Biochemist: This site poses a mixed chemical problem. Greasy target residues such as Leu18, Val24, Leu28, Phe54 and Leu57 lie among acids, Asp17, Asp32 and Asp126, with a basic Arg127 close by. A binder has to bury oily side chains and answer charges in the same small footprint. The target is DpdK, a phospholipase D-like domain-containing protein from Mycolicibacterium, and the stretch shown may be one domain of it.
Target sequence: MRRVTTRGGGPTLLASDLVQSLFVAELLAPSDEIWLLSPWISDIPVIDNSAGAFSALMPSRPVGTISLTDALIYLASQRCHVHVVVRPDARNHLVLDRLRHAGARDELTIETLVMDNLHEKALLSDRFFLHGSMNFTHFGREVNEEALTLDNASSSIAAARIDYRERFSTL
Starting binder, a small helical protein: DLKEMVKNLRKDLELVKKVKAMIEKLPKKSKNGKPYKVLRIALEMAKDMAKDTKKEAKKDKGYKDLKKELEKIVKEIEKNV

Predicted structure:
């Protein structure tokens, strides 16, 4: 388990580099299941491919930034079951609409759920459980009081997955 | 659960090999650059997961049956990081 913070008032390169590394890892070796929980979400850049170093991750993508929805849609195209849970807030509509449209158009397994009382802020895959105070919105990773916990323990990941499946699935 | 741990370690070994291949395509004098830093973090995360998985697997009743395979994968991950 690691704790990563975005405090200090300066650039939070460690936190943003960590999130970018997590998405690089998922794009190279997609998990079977990914959960993104955030009360608020926007289509933030998650990988800076302006120099072309990451073009092999998504061969159909030219150089430039890879956004959150770009990454999630690609993972779903690689048979990852993608789950996104947010609050019913207008700032979430752009991301939800883009994900739902792509899922319907290409028959991808992207499940979106809107919940009034969502408080969790997490990114869960087969290999990591990232949770903490950061929302997946513009510059949330750069707020001084943001804190992230990265947990790689298989037991923690499995427990979180069971919890999310139970709370966010139908009977 | 122990079989799932081994499966995830094999996926992480595949990841490590892919990340290493990407690093080898980078110019050597860019090792302080952001793409290199991001790729190194991914390698270190895979190493940390392998260590944590080995610790958890040792607590499992079936560990002795899978010890050789699990330790082989962990050593190969560490070798490539």
């Amino acid at each position: 388990m690691r704790r990563v913070t975005t405090r200090g008032g300066g650039p939070t390169l460690l936190a943003s580099d960590l999130v970018q590394s997590l998405f690089v890892a998922e794009l190279l070796a997609p998990s079977d299941e990914i959960w993104l929980l955030s009360p608020w979400i926007s289509d933030i850049p998650v990988i800076d491919n302006s120099a072309g170093a990451f073009s092999a991750l998504m061969p159909s993508r030219p150089v430039g930034t890879i956004s959150l929805t770009d990454a999630l849609i690609y993972l779903a195209s690689q048979r990852c079951h993608v789950h996104v849970v947010v609050r019913p807030d207008a700032r979430n509509h752009l991301v939800l609409d883009r994900l739902r449209h792509a899922g319907a158009r290409d028959e991808l397994t992207i499940e979106t759920l809107v919940m009034d009382n969502l408080h969790e802020k997490a990114l869960l895959s087969d290999r990591f459980f990232l949770h903490g105070s950061m929302n997946f919105t513009h510059f949330g990773r750069e707020v001084n009081e943001e804190a992230l916990t990265l947990d790689n323990a298989s037991s923690s990941i499995a427990a979180a997955r069971i919890d999310y499946r139970e709370r966010f699935s139908t009977l | 659960d122990l079989k799932e741990m081994v499966k995830n370690l094999r996926k992480d070994l595949e990841l490590v090999k892919k990340v290493k291949a990407m690093i080898e395509k980078l110019p050597k004098k860019s090792k302080n650059g952001k793409p290199y830093k991001v790729l190194r973090i991914a390698l270190e995360m895979a190493k940390d997961m392998a260590k944590d998985t080995k610790k958890e697997a040792k607590k499992d009743k079936g560990y002795k049956d899978l010890k050789k395979e699990l330790e082989k994968i962990v050593k190969e991950i560490e070798k490539n990081v």

Structural biologist: One caution first: the structures and the rankings all come out of computer models, so every effect on binding here is a prediction, not a measurement.

Biochemist: The first mutant puts aspartate in place of Ile41 and lysine in place of Glu56, both on the binder's second helix. Ile41 packs against target Asp17 and Ser21. Glu56 hydrogen-bonds to target Ser155 and to the backbone of Ser154 and Ser155. How does it fare?

Structural biologist: It ranks lower than the starting design, which stays the best design so far. Asp41 keeps only a hydrogen bond to target Ser21, and Lys56 only one to Ser155. The binder's Lys37 also loses its salt bridge with target Asp17. Perhaps a new acid near Asp17 is unwelcome, but the two swaps can't be separated.

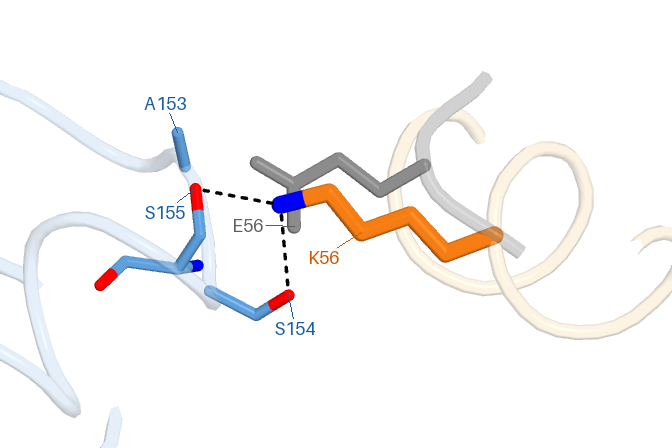
Lysine (orange) in place of Glu56 (gray), with target Ala153, Ser154 and Ser155 in blue. Throughout, dashed lines are the polar contacts of just the one model drawn; the description keeps to bonds found in a majority of the models.

Biochemist: Next, asparagine in place of Lys7 on the first helix, and glutamine in place of Leu39 on the second. Lys7 forms a salt bridge with target Asp32, and Leu39 packs on target Phe54.

Structural biologist: This mutant ranks far lower. Asn7 makes no lasting contact with the target, while Gln39 still lies against Phe54. The likely cost is a lost charge pair, a polar group set against an aromatic ring, or both.

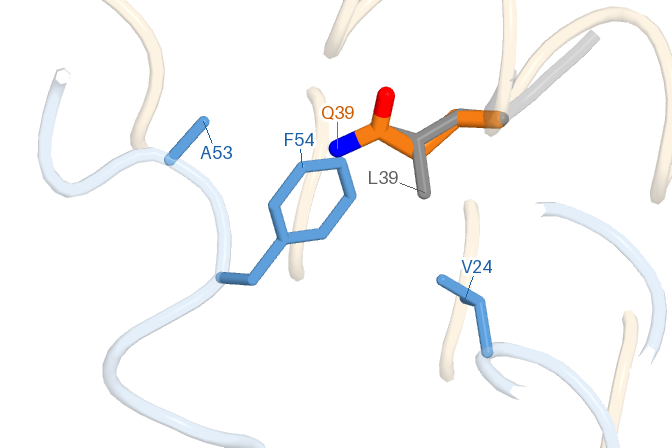
Glutamine in place of Leu39, with target Val24, Ala53 and Phe54.

Biochemist: Now glutamate in place of Lys34, at the start of the second helix, again with lysine in place of Glu56. Lys34 pairs with target Asp17, and Glu56 has the serine hydrogen bonds described before.

Structural biologist: It ranks lower, so the starting design still leads. Glu34 gains a hydrogen bond to target Gln20 but sits near two target acids, Asp17 and Asp48. Lys56 only grazes Ala153, Ser154 and Ser155. Repulsion between like charges at position 34 is a reasonable suspect, with the swap at 56 a possible contributor.

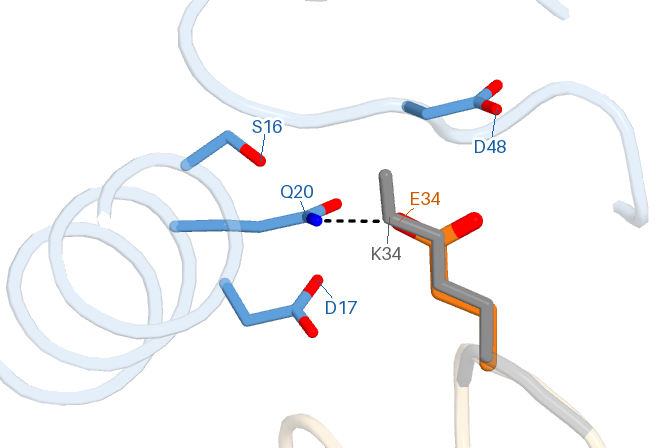
Glutamate in place of Lys34, with target Ser16, Asp17, Gln20 and Asp48.

Biochemist: Then glycine in place of Val19 on the first helix, and isoleucine in place of Val38 on the second. Val19 makes only slight contact with target Leu28. Val38 packs on target Gln20, Ser21, Val24 and Phe54, and its backbone hydrogen-bonds to Ser21.

Structural biologist: This one ranks higher and becomes the best design so far, so both swaps carry forward. Ile38 keeps every one of those contacts and adds target Asp17. Gly19 touches Leu28 as lightly as valine does. The larger aliphatic side chain may fill the site better, though no mutant tests it alone.

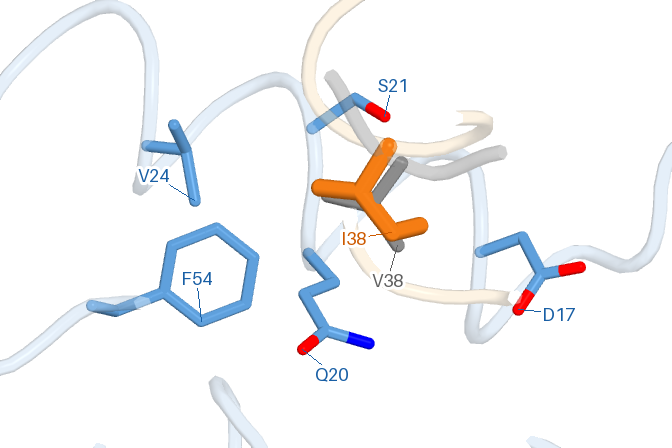
Isoleucine in place of Val38, with target Asp17, Gln20, Ser21, Val24 and Phe54.

Biochemist: On that new background, tyrosine replaces Pro35 and alanine replaces Ile38. Pro35 packs on target Ala53 and Phe54; Ile38 has the contacts you just listed.

Structural biologist: It ranks far lower. Tyr35 actually gains a good deal, packing along target residues Asp48 to Ala51 and hydrogen-bonding there, while still touching Ala53 and Phe54. Ala38 keeps only Gln20. A side chain that small probably leaves the greasy patch uncovered, and the new tyrosine contacts don't make up for it.

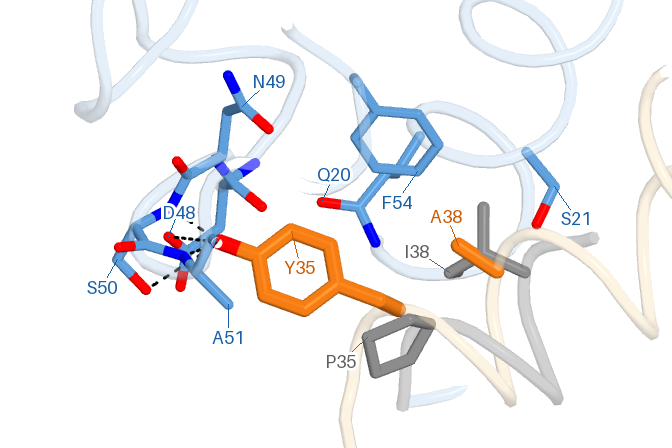
Tyrosine in place of Pro35 and alanine in place of Ile38, with target Gln20, Ser21, Asp48, Asn49, Ser50, Ala51 and Phe54.

Biochemist: The next mutant has proline in place of Lys18 on the first helix and lysine in place of Met45 on the second. Lys18 packs on target Leu28 and hydrogen-bonds to its backbone. Met45 packs on target Leu22 and Leu150.

Structural biologist: Again the ranking falls far below the best design so far. The model can't place this binder reliably, so there are no new contacts to interpret. A charge facing two leucines is a plausible culprit, but so is the loss of Lys18.

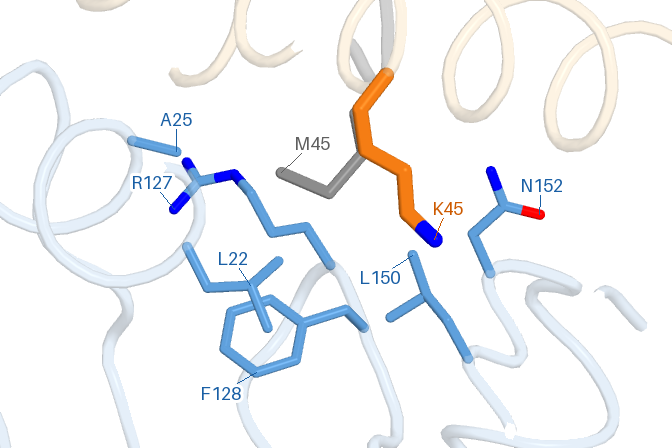
Lysine in place of Met45, with the mutant laid onto the earlier design's pose, near target Leu22, Ala25, Arg127, Phe128, Leu150 and Asn152.

Biochemist: What about serine in place of Asp1, in the loop at the binder's start, with phenylalanine in place of Met49 on the second helix? Asp1 has no lasting target contact, and Met49 packs on target Arg127 and Asn152.

Structural biologist: That mutant ranks higher, and both swaps are carried forward. Phe49 holds on to Arg127 and Asn152 and reaches target Ser154 and Ile157 as well. Ser1 touches nothing, just like Asp1. The broad aromatic side chain is the likelier source of the gain, though that is an inference.

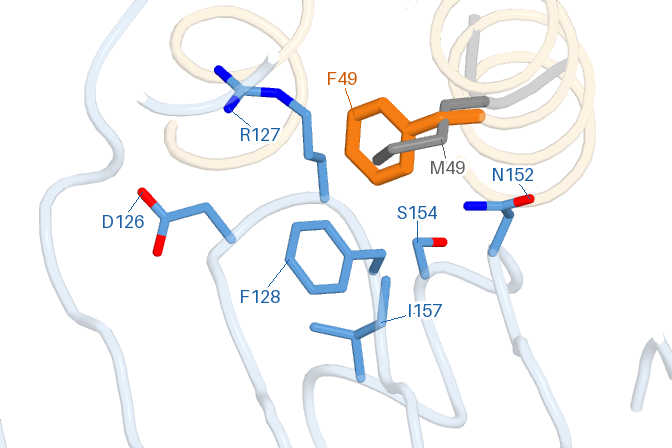
Phenylalanine in place of Met49, with target Asp126, Arg127, Phe128, Asn152, Ser154 and Ile157.

Biochemist: Now valine in place of Ala42, with lysine in place of Glu56, both on the second helix. Ala42 packs on target Ala25. In the current best design Glu56 only brushes Ser154 and Ser155.

Structural biologist: The mutant ranks lower. Val42 adds contacts with target Ser21 and Val24, and Lys56 gains a hydrogen bond to Ser155. Elsewhere, the binder's Asp12 loses its salt bridge with target Arg127, and Ile38 its backbone hydrogen bond to Ser21. The bulkier valine may push neighbors out of place, but the lysine could matter too.

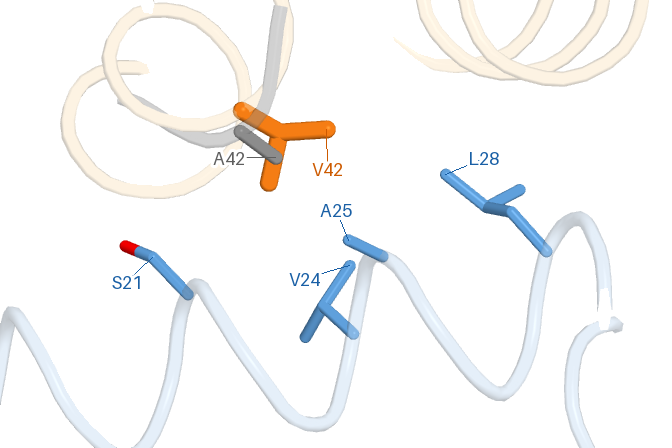
Valine in place of Ala42, with target Ser21, Val24, Ala25 and Leu28.

Biochemist: Take serine in place of Asp12 on the first helix and aspartate in place of Glu56. Asp12 pairs with target Arg127, and Glu56 makes its light serine contacts.

Structural biologist: It ranks level with the best design so far, which is kept. Ser12 hardly meets Arg127, whereas Asp56 hydrogen-bonds to Ser155 and to the backbone of Ser154 and Ser155. The new polar contacts may offset the lost charge pair.

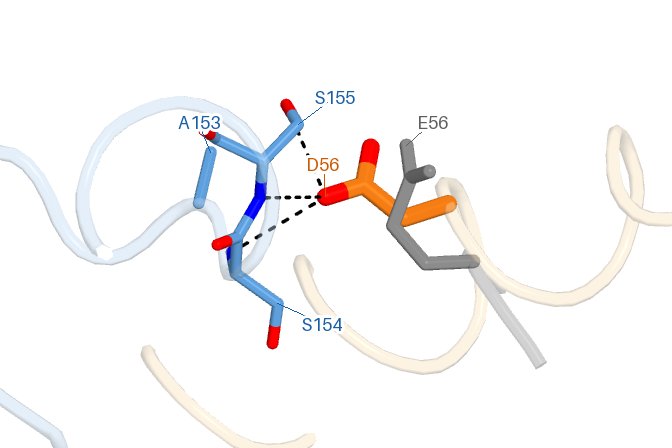
Aspartate in place of Glu56, with target Ala153, Ser154 and Ser155.

Biochemist: Alanine in place of Ile41 and phenylalanine in place of Met45 come next. Ile41 now packs on target Leu13 and Ser21, and Met45 on Ser21, Leu22 and Leu150.

Structural biologist: No real change in rank. Ala41 is left with a faint touch on Ser21, while Phe45 packs on target Leu18 and Leu150. One greasy side chain seems able to stand in for another at 45, perhaps covering for the smaller residue at 41.

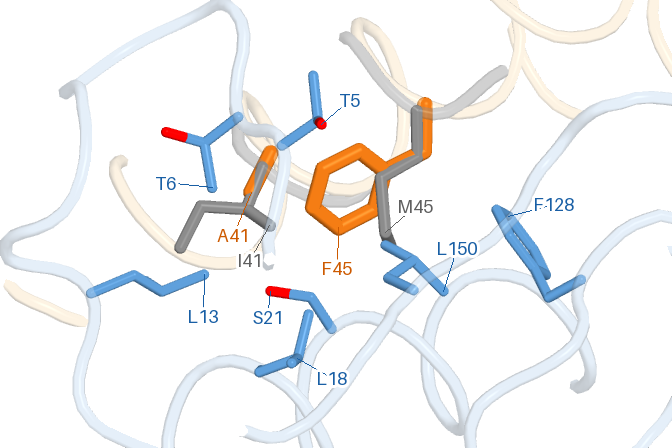
Phenylalanine in place of Met45 and alanine in place of Ile41, with target Thr5, Thr6, Leu13, Leu18, Ser21, Phe128 and Leu150.

Biochemist: Then methionine in place of Leu15 on the first helix, with alanine in place of Met45. Leu15 packs on target Ala25, Leu28, Ala29 and Arg127; Met45 is as before.

Structural biologist: The rank again barely moves. Met15 keeps Ala25, Leu28 and Ala29 but drops Arg127. Ala45 gives up its three partners and packs on target Phe128 instead. Methionine is about as greasy as leucine, which fits the small effect at 15; the contacts don't explain why the loss at 45 costs so little.

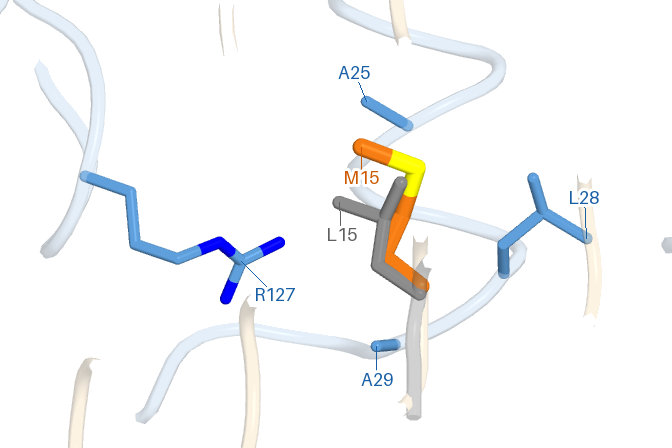
Methionine in place of Leu15, with target Ala25, Leu28, Ala29 and Arg127.

Biochemist: Two acids on the first helix now: glutamate in place of Lys7 and glutamate in place of Met22. Lys7 pairs with target Asp32, and Met22 packs on target Phe54 and Leu57.

Structural biologist: This mutant ranks about even with the best design so far. Glu7 finds no lasting contact, and Glu22 keeps Leu57 but loses Phe54. On contacts alone one would expect a drop, and nothing in the model explains its absence.

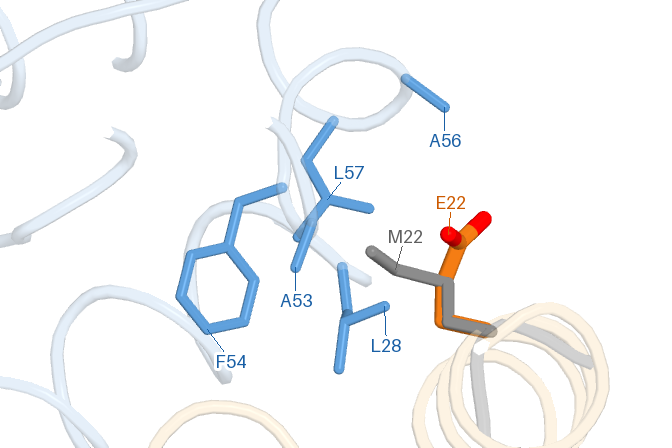
Glutamate in place of Met22, with target Leu28, Ala53, Phe54, Ala56 and Leu57.

Biochemist: Next, tyrosine twice: in place of Lys11 on the first helix and in place of Ile38 on the second. Lys11 pairs with target Asp32 and hydrogen-bonds to the backbone of Pro30. Ile38 packs on Asp17, Gln20, Ser21, Val24 and Phe54.

Structural biologist: It ranks far lower. Tyr11 manages a hydrogen bond to Asp32 but has no charge to pair with it. Tyr38 bonds to and packs on Asp17 and Gln20, yet loses Ser21, Val24 and Phe54. The binder's Lys34 also lets go of Asp17. Tyrosine is probably too big and too polar for the greasy spot at 38, though the swap at 11 may share the blame.

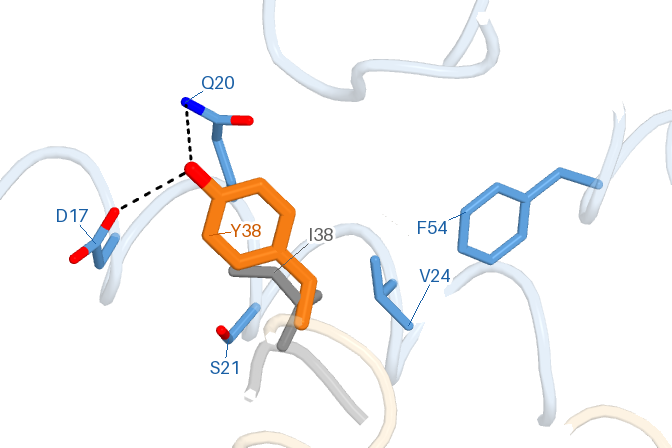
Tyrosine in place of Ile38, with target Asp17, Gln20, Ser21, Val24 and Phe54.

Biochemist: Now valine returns in place of Ile38, and isoleucine takes the place of Met45, whose partners are still Ser21, Leu22 and Leu150.

Structural biologist: The ranking holds steady. Val38 loses only the packing on target Asp17, and Ile45 packs on Leu22, Phe128 and Leu150. Both swaps trade one aliphatic side chain for another, which probably explains the calm.

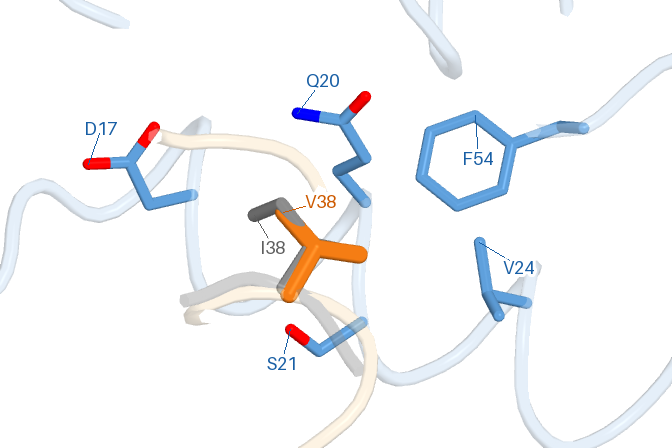
Valine in place of Ile38, with target Asp17, Gln20, Ser21, Val24 and Phe54.

Biochemist: Further along the second helix, proline replaces Asp52 and aspartate replaces Glu56. Asp52 packs on target Ala153 and hydrogen-bonds to Ser154, side chain and backbone alike. Glu56 only brushes the serines.

Structural biologist: A large drop: it ranks far lower. Neither Pro52 nor Asp56 keeps a lasting contact. Aspartate at 56 also appears in the mutant with serine at 12, which holds its rank, so suspicion falls on proline, which can't replace aspartate's hydrogen bonds.

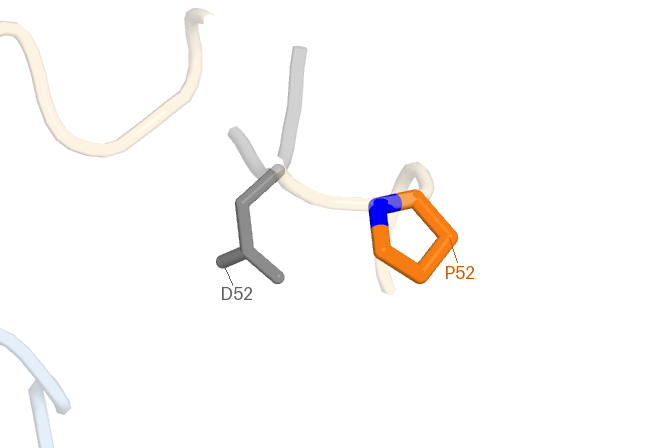
Proline in place of Asp52, with the old binder laid onto the new pose and no target residue close enough to be drawn.

Biochemist: Consider phenylalanine in place of Leu15 and isoleucine in place of Phe49. Leu15 packs on Ala25, Leu28, Ala29 and Arg127, and Phe49 on Arg127, Asn152, Ser154 and Ile157, all on the target.

Structural biologist: It ranks lower. Phe15 keeps all four of its partners, but Ile49 loses Ser154 and Ile157. The smaller, non-aromatic side chain at 49 is the likelier weakness, although the pair isn't split.

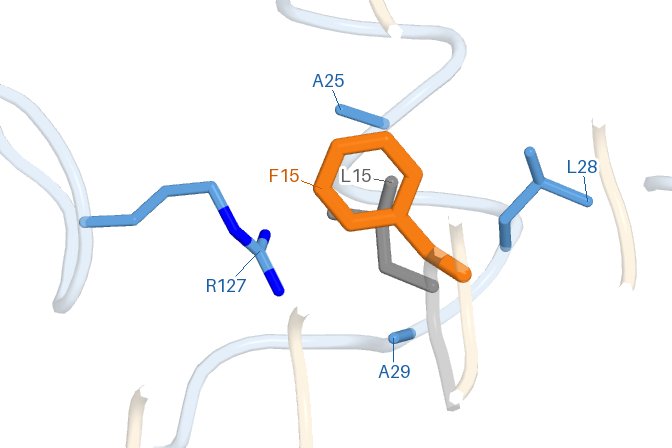
Phenylalanine in place of Leu15, with target Ala25, Leu28, Ala29 and Arg127.

Biochemist: And valine back in place of Gly19, with glutamine in place of Phe49? Gly19 hardly meets target Leu28; Phe49 has the four partners just named.

Structural biologist: That also ranks lower. Val19 touches Leu28 no more than glycine does. Gln49 hydrogen-bonds to the backbone of target Arg127 and stays against Arg127 and Asn152, but misses Ser154 and Ile157. A polar side chain probably can't replace the ring's greasy contact, though valine at 19 may contribute.

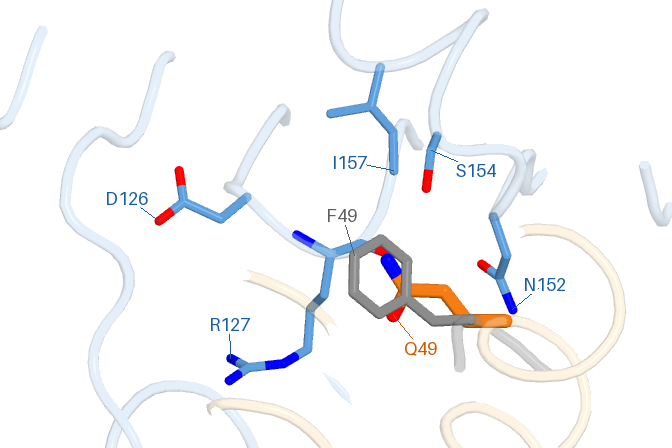
Glutamine in place of Phe49, with target Asp126, Arg127, Asn152, Ser154 and Ile157.

Biochemist: Arginine in place of Lys11, then, with methionine in place of Leu39. Lys11 pairs with Asp32 and bonds to the backbone of Pro30, and Leu39 packs on Phe54.

Structural biologist: It ranks about the same, so the best design so far stands. Arg11 pairs with both target Asp32 and Asp126 and packs on Ala29 and Ser31, but it loses Pro30 and sits close to the target's Arg127. Met39 still packs on Phe54. Each swap preserves the character of the side chain, positive at 11 and greasy at 39, which fits the even result.

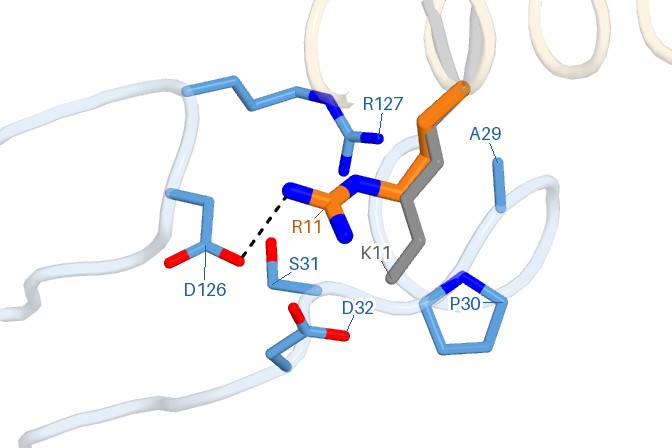
Arginine in place of Lys11, with target Ala29, Pro30, Ser31, Asp32, Asp126 and Arg127.

Biochemist: Which design comes out on top overall?

Structural biologist: The one with serine at 1, glycine at 19, isoleucine at 38 and phenylalanine at 49. It ranks far higher than the starting design, and the model is confident of its predicted interface.
Final binder: SLKEMVKNLRKDLELVKKGKAMIEKLPKKSKNGKPYKILRIALEMAKDFAKDTKKEAKKDKGYKDLKKELEKIVKEIEKNV

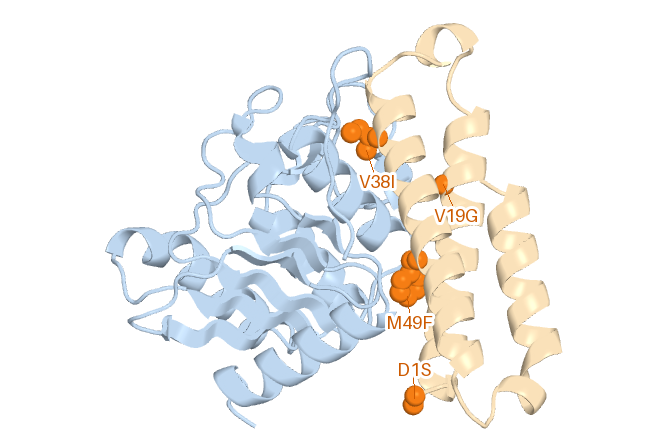
The whole final complex, with the target in pale blue, the binder in pale orange, and the side chains that differ from the start as orange spheres.

Biochemist: So what does this target want from a binder?

Structural biologist: The predictions favor a greasy core on the second helix. Position 38 wants a mid-sized aliphatic, isoleucine or valine; alanine and tyrosine both appear in mutants that rank far lower. Position 49 favors phenylalanine, whose ring reaches target Ser154 and Ile157. Position 45 accepts methionine, phenylalanine, isoleucine or even alanine, but lysine appears only in a mutant that falls far. Leucine or methionine suits 39, against target Phe54, and 15, against Ala25 and Leu28.

Around that core, charge should complement the target. A positive side chain at 11 faces Asp32, and lysine at 34 faces Asp17. At 52, aspartate serves the Ser154 region. Lysine at 56 appears only in mutants that rank lower, always with a partner swap, so the case against it is suggestive. The salt bridges from Lys7 and Asp12 look less essential, since mutants lacking one or the other can hold their rank.

What to avoid, then, is an acid near target Asp17, proline at 18 or 52, and polar or undersized side chains at 38 and 49. Most of these swaps come in pairs, so each lesson is a good first guess to test alone.